A surface that sets acidic side chains beside proline and aromatic rings poses a mixed problem: a binder must cover the nonpolar patches while leaving polar groups with either water or a partner. Here that surface belongs to a multi-ubiquitin domain-containing protein from Hyphomicrobiales, and the binder is a nanobody. Nothing is measured: all structures and effects on binding are a model's predictions.

Target sequence: MTNDDKKDGHDKTITIVVNGTPHSVPKNDELTYAEVVTYFDPTYPQHPQTVYSVTYTRGDKPKEGTLSPGGSVKAKDGMDFHVIPTSES

Starting nanobody: QVQLQESGGGLVQAGGSLRLSCTTSGFTFRIIAISWFRQAPGEEREFVGAIMRYSDVTYYADSVKGRFTISRDNAKNTFYLQMNSLKTEDTAVYYCAALTVDRAVGGVLVYWGQGTQVTVSS

In silico complex, binder last:
């Protein structure tokens, strides 16, 4: 119980889920569209013209939403992202 | 600025092993992943694998699954590609690449190393 106390605040991470895979990210981080897509497809930077549908649940205001290219969303522990390729160019 | 330096390439016989290193320095942007790519003469650069910066999540191309392993040593800012059971088809220049996210730019920046040659002889 006490093993997760206050001294961890500087290096704390939270867990988000991307297409079923848990990922650790820094606490209080802002997650960009590009970062979330990269968690799904690490080759994304090589084809940045590919458009993905990015949706999430268990967020914080709003609890659910869509993350558009160029956008970002505040990271919340337990956020559940779904990334789906939509089309190319 | 951000610099990536690969090392550990060389000549090895088929069935052998080799470990590549990628040392990173000079960061002003957050790295979210380190990827390995390779390129044989006359071919496009091919994804080999990646490891996430803050977790042990790894990705591998099908052609290397079970033979290659990526790991990291955060204290040394160094990432490793362990290559086992090497085949002549693995001959290529191997590159590490850092995926960074710069909130001021709002985009994805990729920094590439200079590459290290791996040659697998039969």
């Amino acid at each position: 119980m006490t093993n997760d106390d206050k001294k961890d605040g500087h290096d704390k991470t939270i867990t988000i889920v991307v297409n079923g895979t848990p990922h650790s990210v820094p606490k209080n981080d802002e997650l960009t569209y590009a970062e979330v897509v990269t968690y799904f497809d690490p080759t994304y930077p090589q084809h940045p013209q590919t458009v993905y549908s990015v949706t999430y649940t268990r967020g914080d205001k709003p609890k659910e939403g869509t993350l558009s290219p160029g956008g970002s969303v505040k990271a919340k522990d337990g956020m559940d992202f779904h990334v789906i390729p939509t089309s190319e160019s | 600025q951000v610099q990536l330096q690969e090392s550990g390439g060389g000549l090895v016989q088929a069935g052998g092993s080799l470990r590549l290193s990628c040392t990173t320095s000079g960061f002003t942007f957050r790295i979210i992943a380190i990827s390995w790519f390779r390129q044989a003469p006359g071919e496009e650069r091919e994804f080999v694998g990646a490891i996430m910066r803050y977790s042990d999540v790894t990705y591998y191309a099908d052609s290397v699954k079970g033979r290659f392993t990526i790991s990291r040593d955060n204290a040394k800012n160094t990432f490793y590609l362990q290559m086992n059971s090497l085949k002549t088809e693995d001959t290529a220049v191997y590159y590490c690449a850092a995926l960074t996210v710069d909130r001021a730019v709002g985009g994805v920046l990729v920094y590439w190393g200079q590459g290290t040659q791996v040659t697998v002889s039969s």

Each trial makes one replacement in the parent, the best nanobody so far, and only improvements are carried forward.

In the first trial, L99F in CDR3 leaves predicted binding essentially unchanged. Leucine and phenylalanine both rest on target Pro45. The ring finds no additional steady partner, so its extra bulk seems to be merely tolerated.

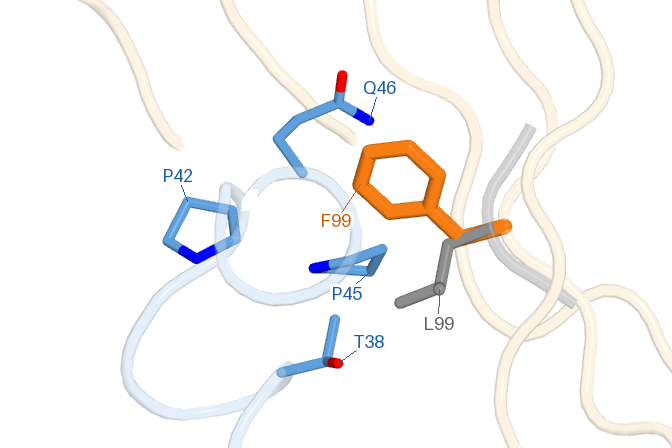
L99F near Pro42, Pro45 and Gln46, with the old side chain gray, the new one orange and target residues blue. Throughout, dashed lines are the polar contacts of just the one model drawn; only those that persist from model to model count as bonds in the text.

V101H, also in CDR3, gives a poorer predicted binder. Valine touches target Thr32 and Glu35; histidine keeps Thr32 but leaves Glu35 and hydrogen-bonds to the backbone of Gly70. The nanobody shifts, losing contacts elsewhere with target His23 and Pro45, which may cost more than the new bond returns.

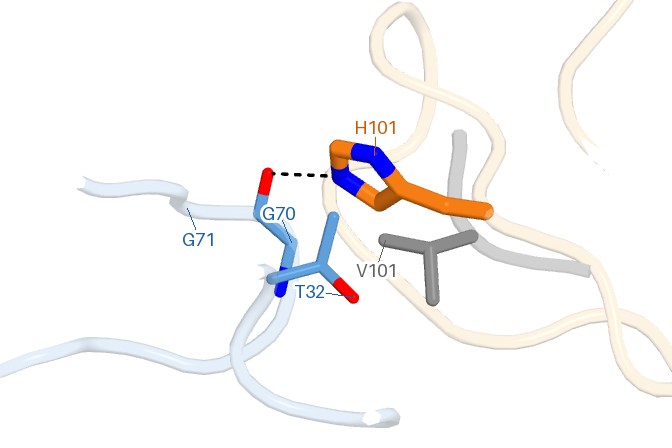
V101H with target Thr32, Gly70 and Gly71, the parent overlaid on the new pose.

With V108F in CDR3, the modelled interface deteriorates. The ring retains valine's partners, target Ala34 and Pro45, and adds Tyr44 and Pro48, while binder Ile32 parts from target Thr38. Broader local contact need not mean a better overall fit.

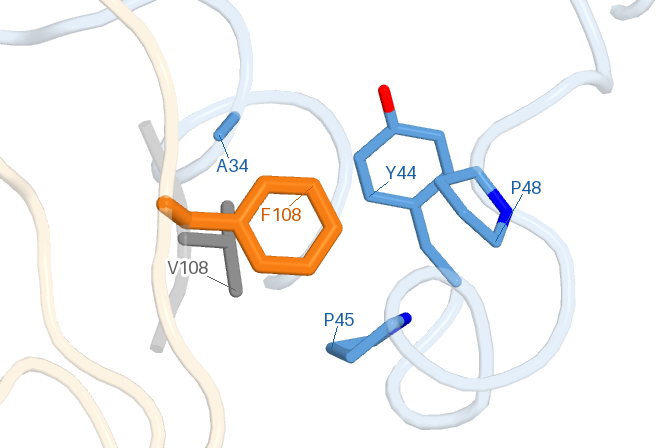
V108F among target Ala34, Tyr44, Pro45 and Pro48.

V108E is predicted to weaken binding. Glutamate leaves target Pro45 and hydrogen-bonds to the backbone of Ala34 and Gly70. The pose moves, and binder Tyr59 loses its own bond to the target backbone. Together, the replacements at 108 suggest that a compact nonpolar group best suits this spot.

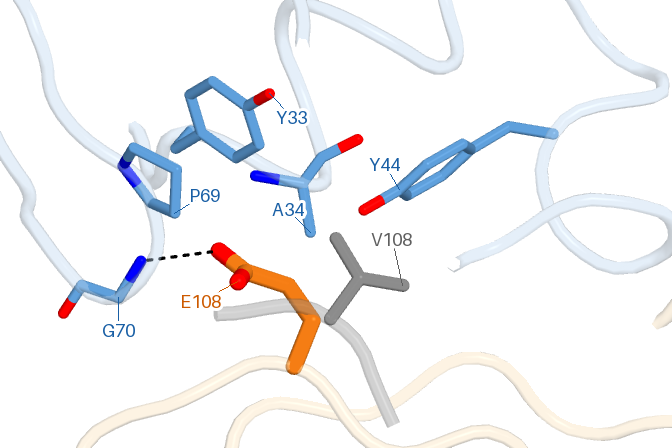
V108E with target Tyr33, Ala34, Pro69 and Gly70, the parent overlaid on the new pose.

G107E in CDR3 yields a better predicted binder, which becomes the parent. Glycine has no steady target contact, and glutamate only grazes target Ala34. In CDR1, binder Arg30 gains target Pro26 and binder Ile32 gains target Tyr39, while in CDR3 Val101 loses target Thr32. The glutamate's own contacts do not explain the gain, which may be indirect.

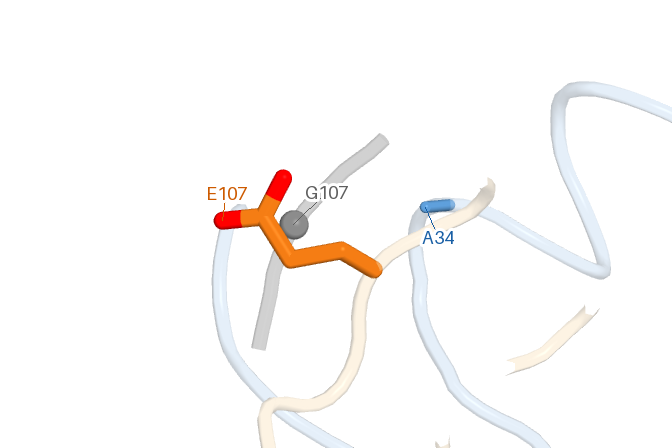
G107E beside target Ala34.

Y59T in CDR2 is predicted to weaken binding greatly. Tyrosine lies against target Pro42 and hydrogen-bonds to the backbone of Tyr39, near the end of a target helix. Threonine keeps the proline contact but loses the bond, probably because its hydroxyl sits on too short a side chain.

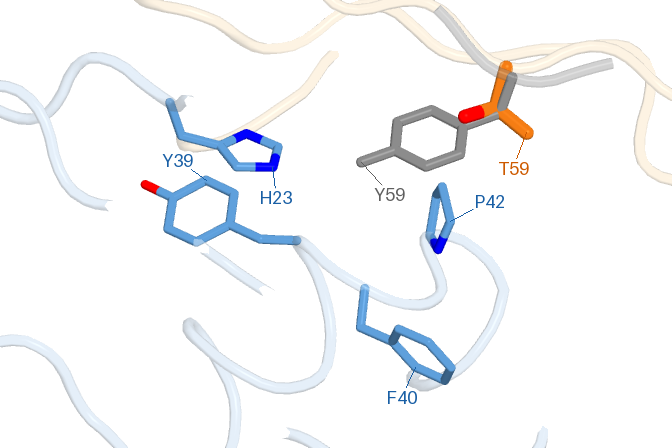
Y59T with target Tyr39, Phe40 and Pro42.

I32R in CDR1 makes a far poorer predicted binder. Isoleucine covers Glu35, Thr38 and Tyr39 on the target helix. Arginine abandons the latter two and forms salt bridges with target Asp29 and Glu35; the nanobody moves, and its Arg30 loses a bridge to that same glutamate. Charge pairing apparently cannot make up for the lost nonpolar fit.

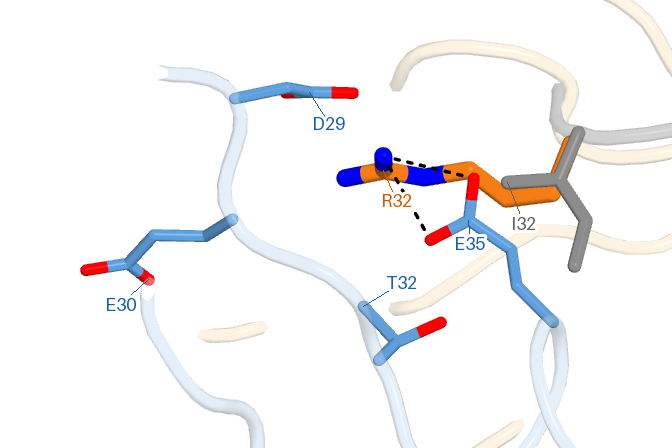
I32R with target Asp29, Glu30 and Glu35, the parent overlaid on the new pose.

The modelled interface deteriorates sharply with L99W. Tryptophan extends beyond leucine's partner, target Pro45, to Thr38 and Pro42. The pose changes, separating binder Ile32 from target Tyr39 and binder Ala50 from target Pro42. A space that accepts phenylalanine seems too small for an indole.

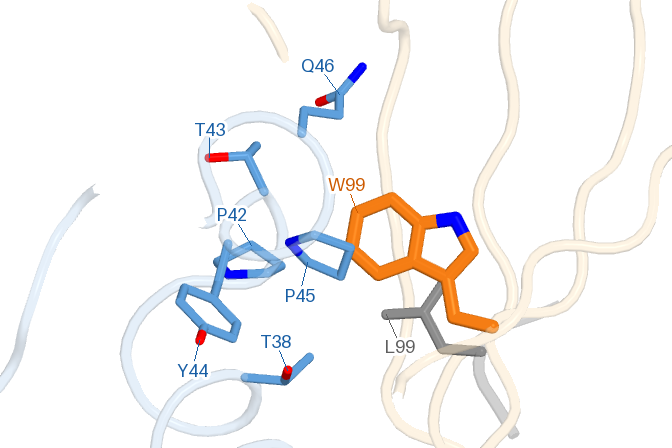
L99W among target Thr38, Pro42 and Pro45.

M52F in CDR2 makes no appreciable difference to predicted binding, so methionine stays. The ring keeps methionine's contact with target Tyr39 and adds His23 and Thr38. Binder Tyr59 gains a bond to the backbone of target Phe40, while binder Ile32 loses target Glu35. Either hydrophobic side chain appears adequate.

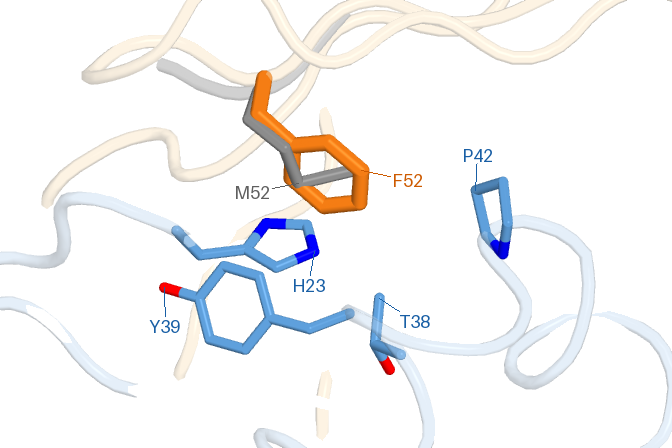
M52F with target His23, Thr38 and Tyr39.

The nanobody carrying S55L in CDR2 is predicted to bind more weakly. Serine meets Ser24 on a target strand, whereas leucine settles against Pro22 and His23 instead, and binder Ile32 loses target Glu35. The loop may lie too near the strand for a larger group.

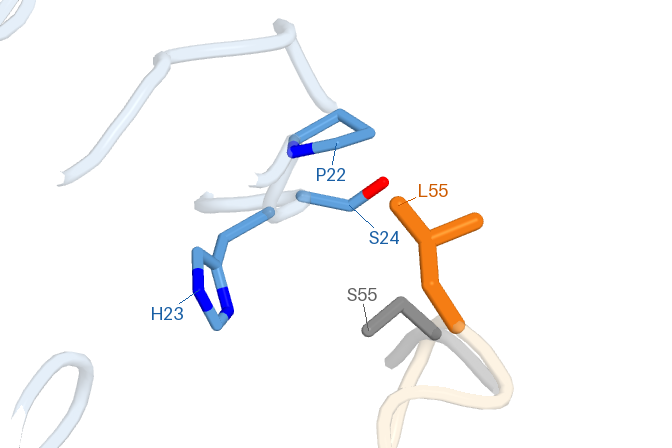
S55L beside target Pro22, His23 and Ser24.

With R103Y in CDR3, the modelled interface improves, and this design, which retains G107E, becomes the parent. Arginine only brushes target Asn28 and Asp29. Tyrosine lies against target Asn28 and Thr32 and hydrogen-bonds to Glu35, although binder Arg30 and Ile32 both lose hold of that glutamate. A seated ring with a hydroxyl donor plausibly serves this acidic patch better than a loosely placed positive charge.

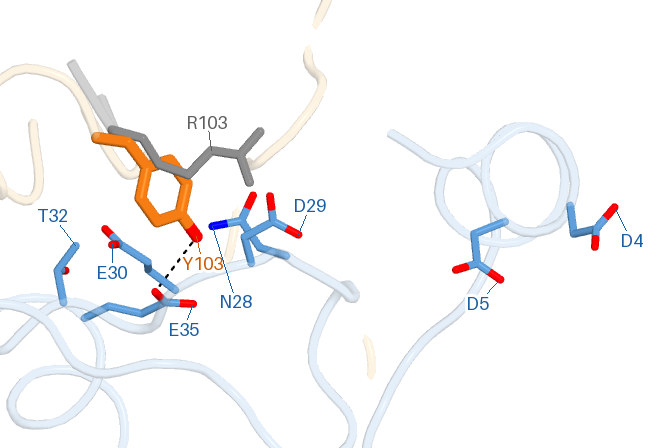
R103Y with target Asn28, Asp29, Thr32 and Glu35.

Y59L gives a much poorer predicted binder. Leucine still touches target Pro42 but has no hydroxyl to offer the backbone of Tyr39, and binder Phe47 loses the proline. Hydrophobic contact alone seems insufficient here.

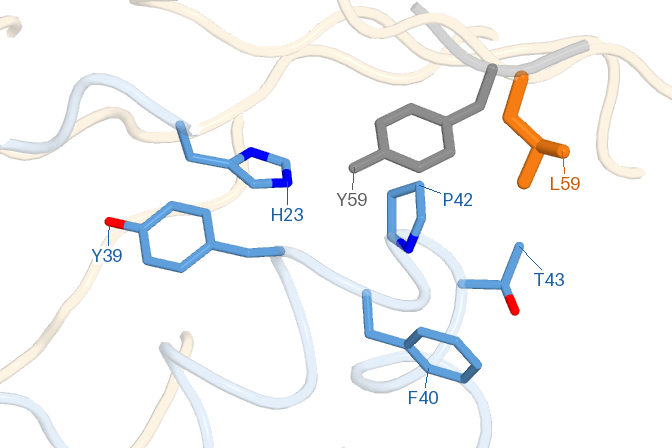
Y59L with target Tyr39, Pro42 and Thr43.

S55L, now made in the parent bearing Tyr103, is predicted to weaken binding severely. This time leucine keeps target Ser24 while adding Pro22 and His23. Binder Arg30 gains salt bridges, but binder Tyr103 loses target Asn28 and its bond to Glu35. Bulk in one loop can apparently unsettle another.

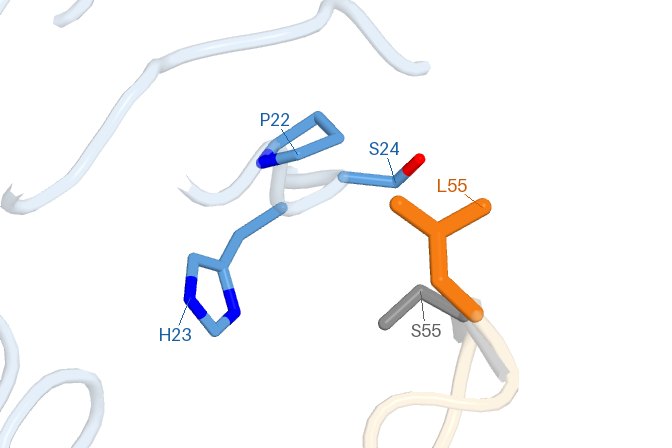
S55L alongside target Pro22, His23 and Ser24.

After M52R, the nanobody is predicted to bind far more weakly. Arginine preserves the contact with target Tyr39 and hydrogen-bonds to both the side chain and backbone of Thr38. However, binder Ile32 loses target Tyr39 and binder Leu99 loses target Pro45. The new bonds probably fail to repay the disturbed packing and the cost of withdrawing a charge from water.

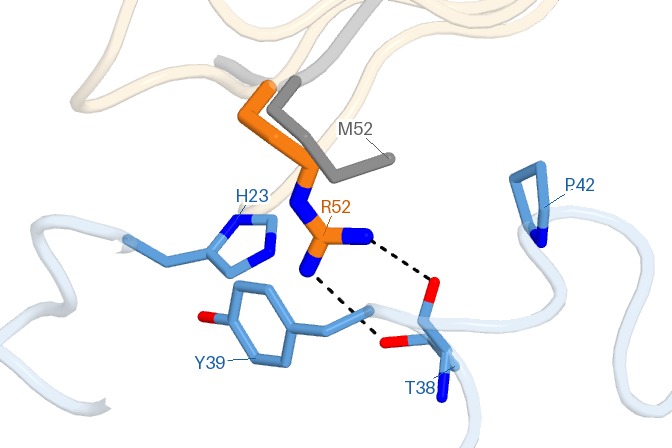
M52R with target His23, Thr38 and Tyr39.

I32E produces a far poorer predicted binder. The model cannot place this variant reliably, so what replaces isoleucine's contacts with target Thr38 and Tyr39 is unknown. Repulsion from target Glu35 is possible, but since arginine also fares badly, loss of nonpolar surface is the more general inference.

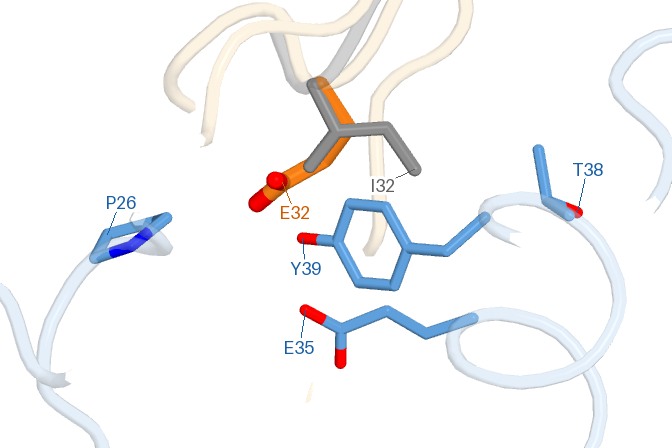
I32E laid onto the parent's pose, near target Glu35, Thr38 and Tyr39.

M52N is predicted to weaken binding drastically. Methionine lies on target Tyr39, but no trustworthy pose emerges for asparagine. With phenylalanine tolerated and arginine not, the position appears to need a sizeable hydrophobic group.

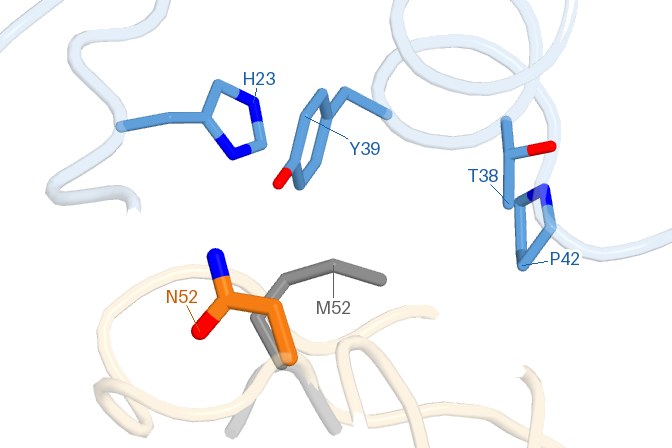
M52N laid onto the parent's pose, near target His23, Thr38 and Tyr39.

With Y59M, the modelled interface deteriorates. Methionine keeps target Pro42 without bonding to the backbone of Tyr39, and binder Tyr103 loses its bond to target Glu35. The setback is milder than with threonine or leucine, for reasons the contacts leave unclear, but all three lack tyrosine's backbone bond.

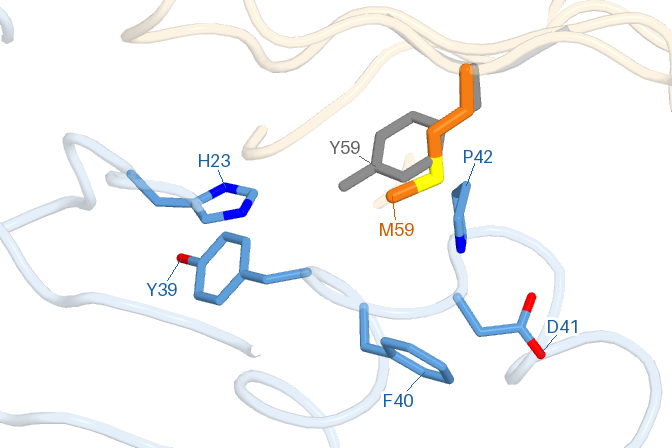
Y59M with target Tyr39, Phe40 and Pro42.

The best design combines G107E and R103Y. It is a far better predicted binder than the starting nanobody, and its interface is modelled with confidence.

Final nanobody: QVQLQESGGGLVQAGGSLRLSCTTSGFTFRIIAISWFRQAPGEEREFVGAIMRYSDVTYYADSVKGRFTISRDNAKNTFYLQMNSLKTEDTAVYYCAALTVDYAVGEVLVYWGQGTQVTVSS

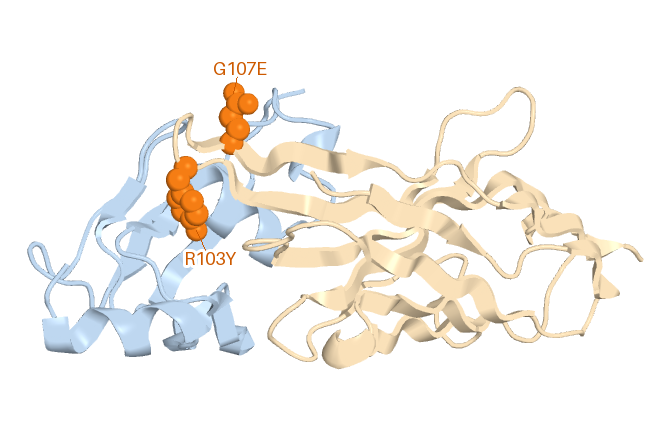
The final complex, with the target pale blue, the nanobody pale orange and the G107E and R103Y side chains as orange spheres.

The predictions favor a binder that covers the target's helical face with fitted nonpolar groups. Binder Ile32 belongs against target Thr38 and Tyr39, with methionine or phenylalanine at 52 beside it. Target Pro45 is well served by leucine or phenylalanine at binder position 99 and a compact valine at 108. Framework Phe37, Phe47 and Trp112 extend this cover over target Pro42, Thr43 and Gln46, though no trial tests them.

The favored polar contacts come from two binder tyrosines: Tyr59 reaches the backbone of target Tyr39, and Tyr103 reaches target Glu35. In the binder's loops, glutamate is preferred to glycine at 107, without an evident direct partner, serine to leucine at 55, and valine to histidine at 101. The predictions disfavor charge at 32, polar side chains at 52, removal of Tyr59, and excess bulk at 55, 99 or 108, even when such replacements make new contacts of their own.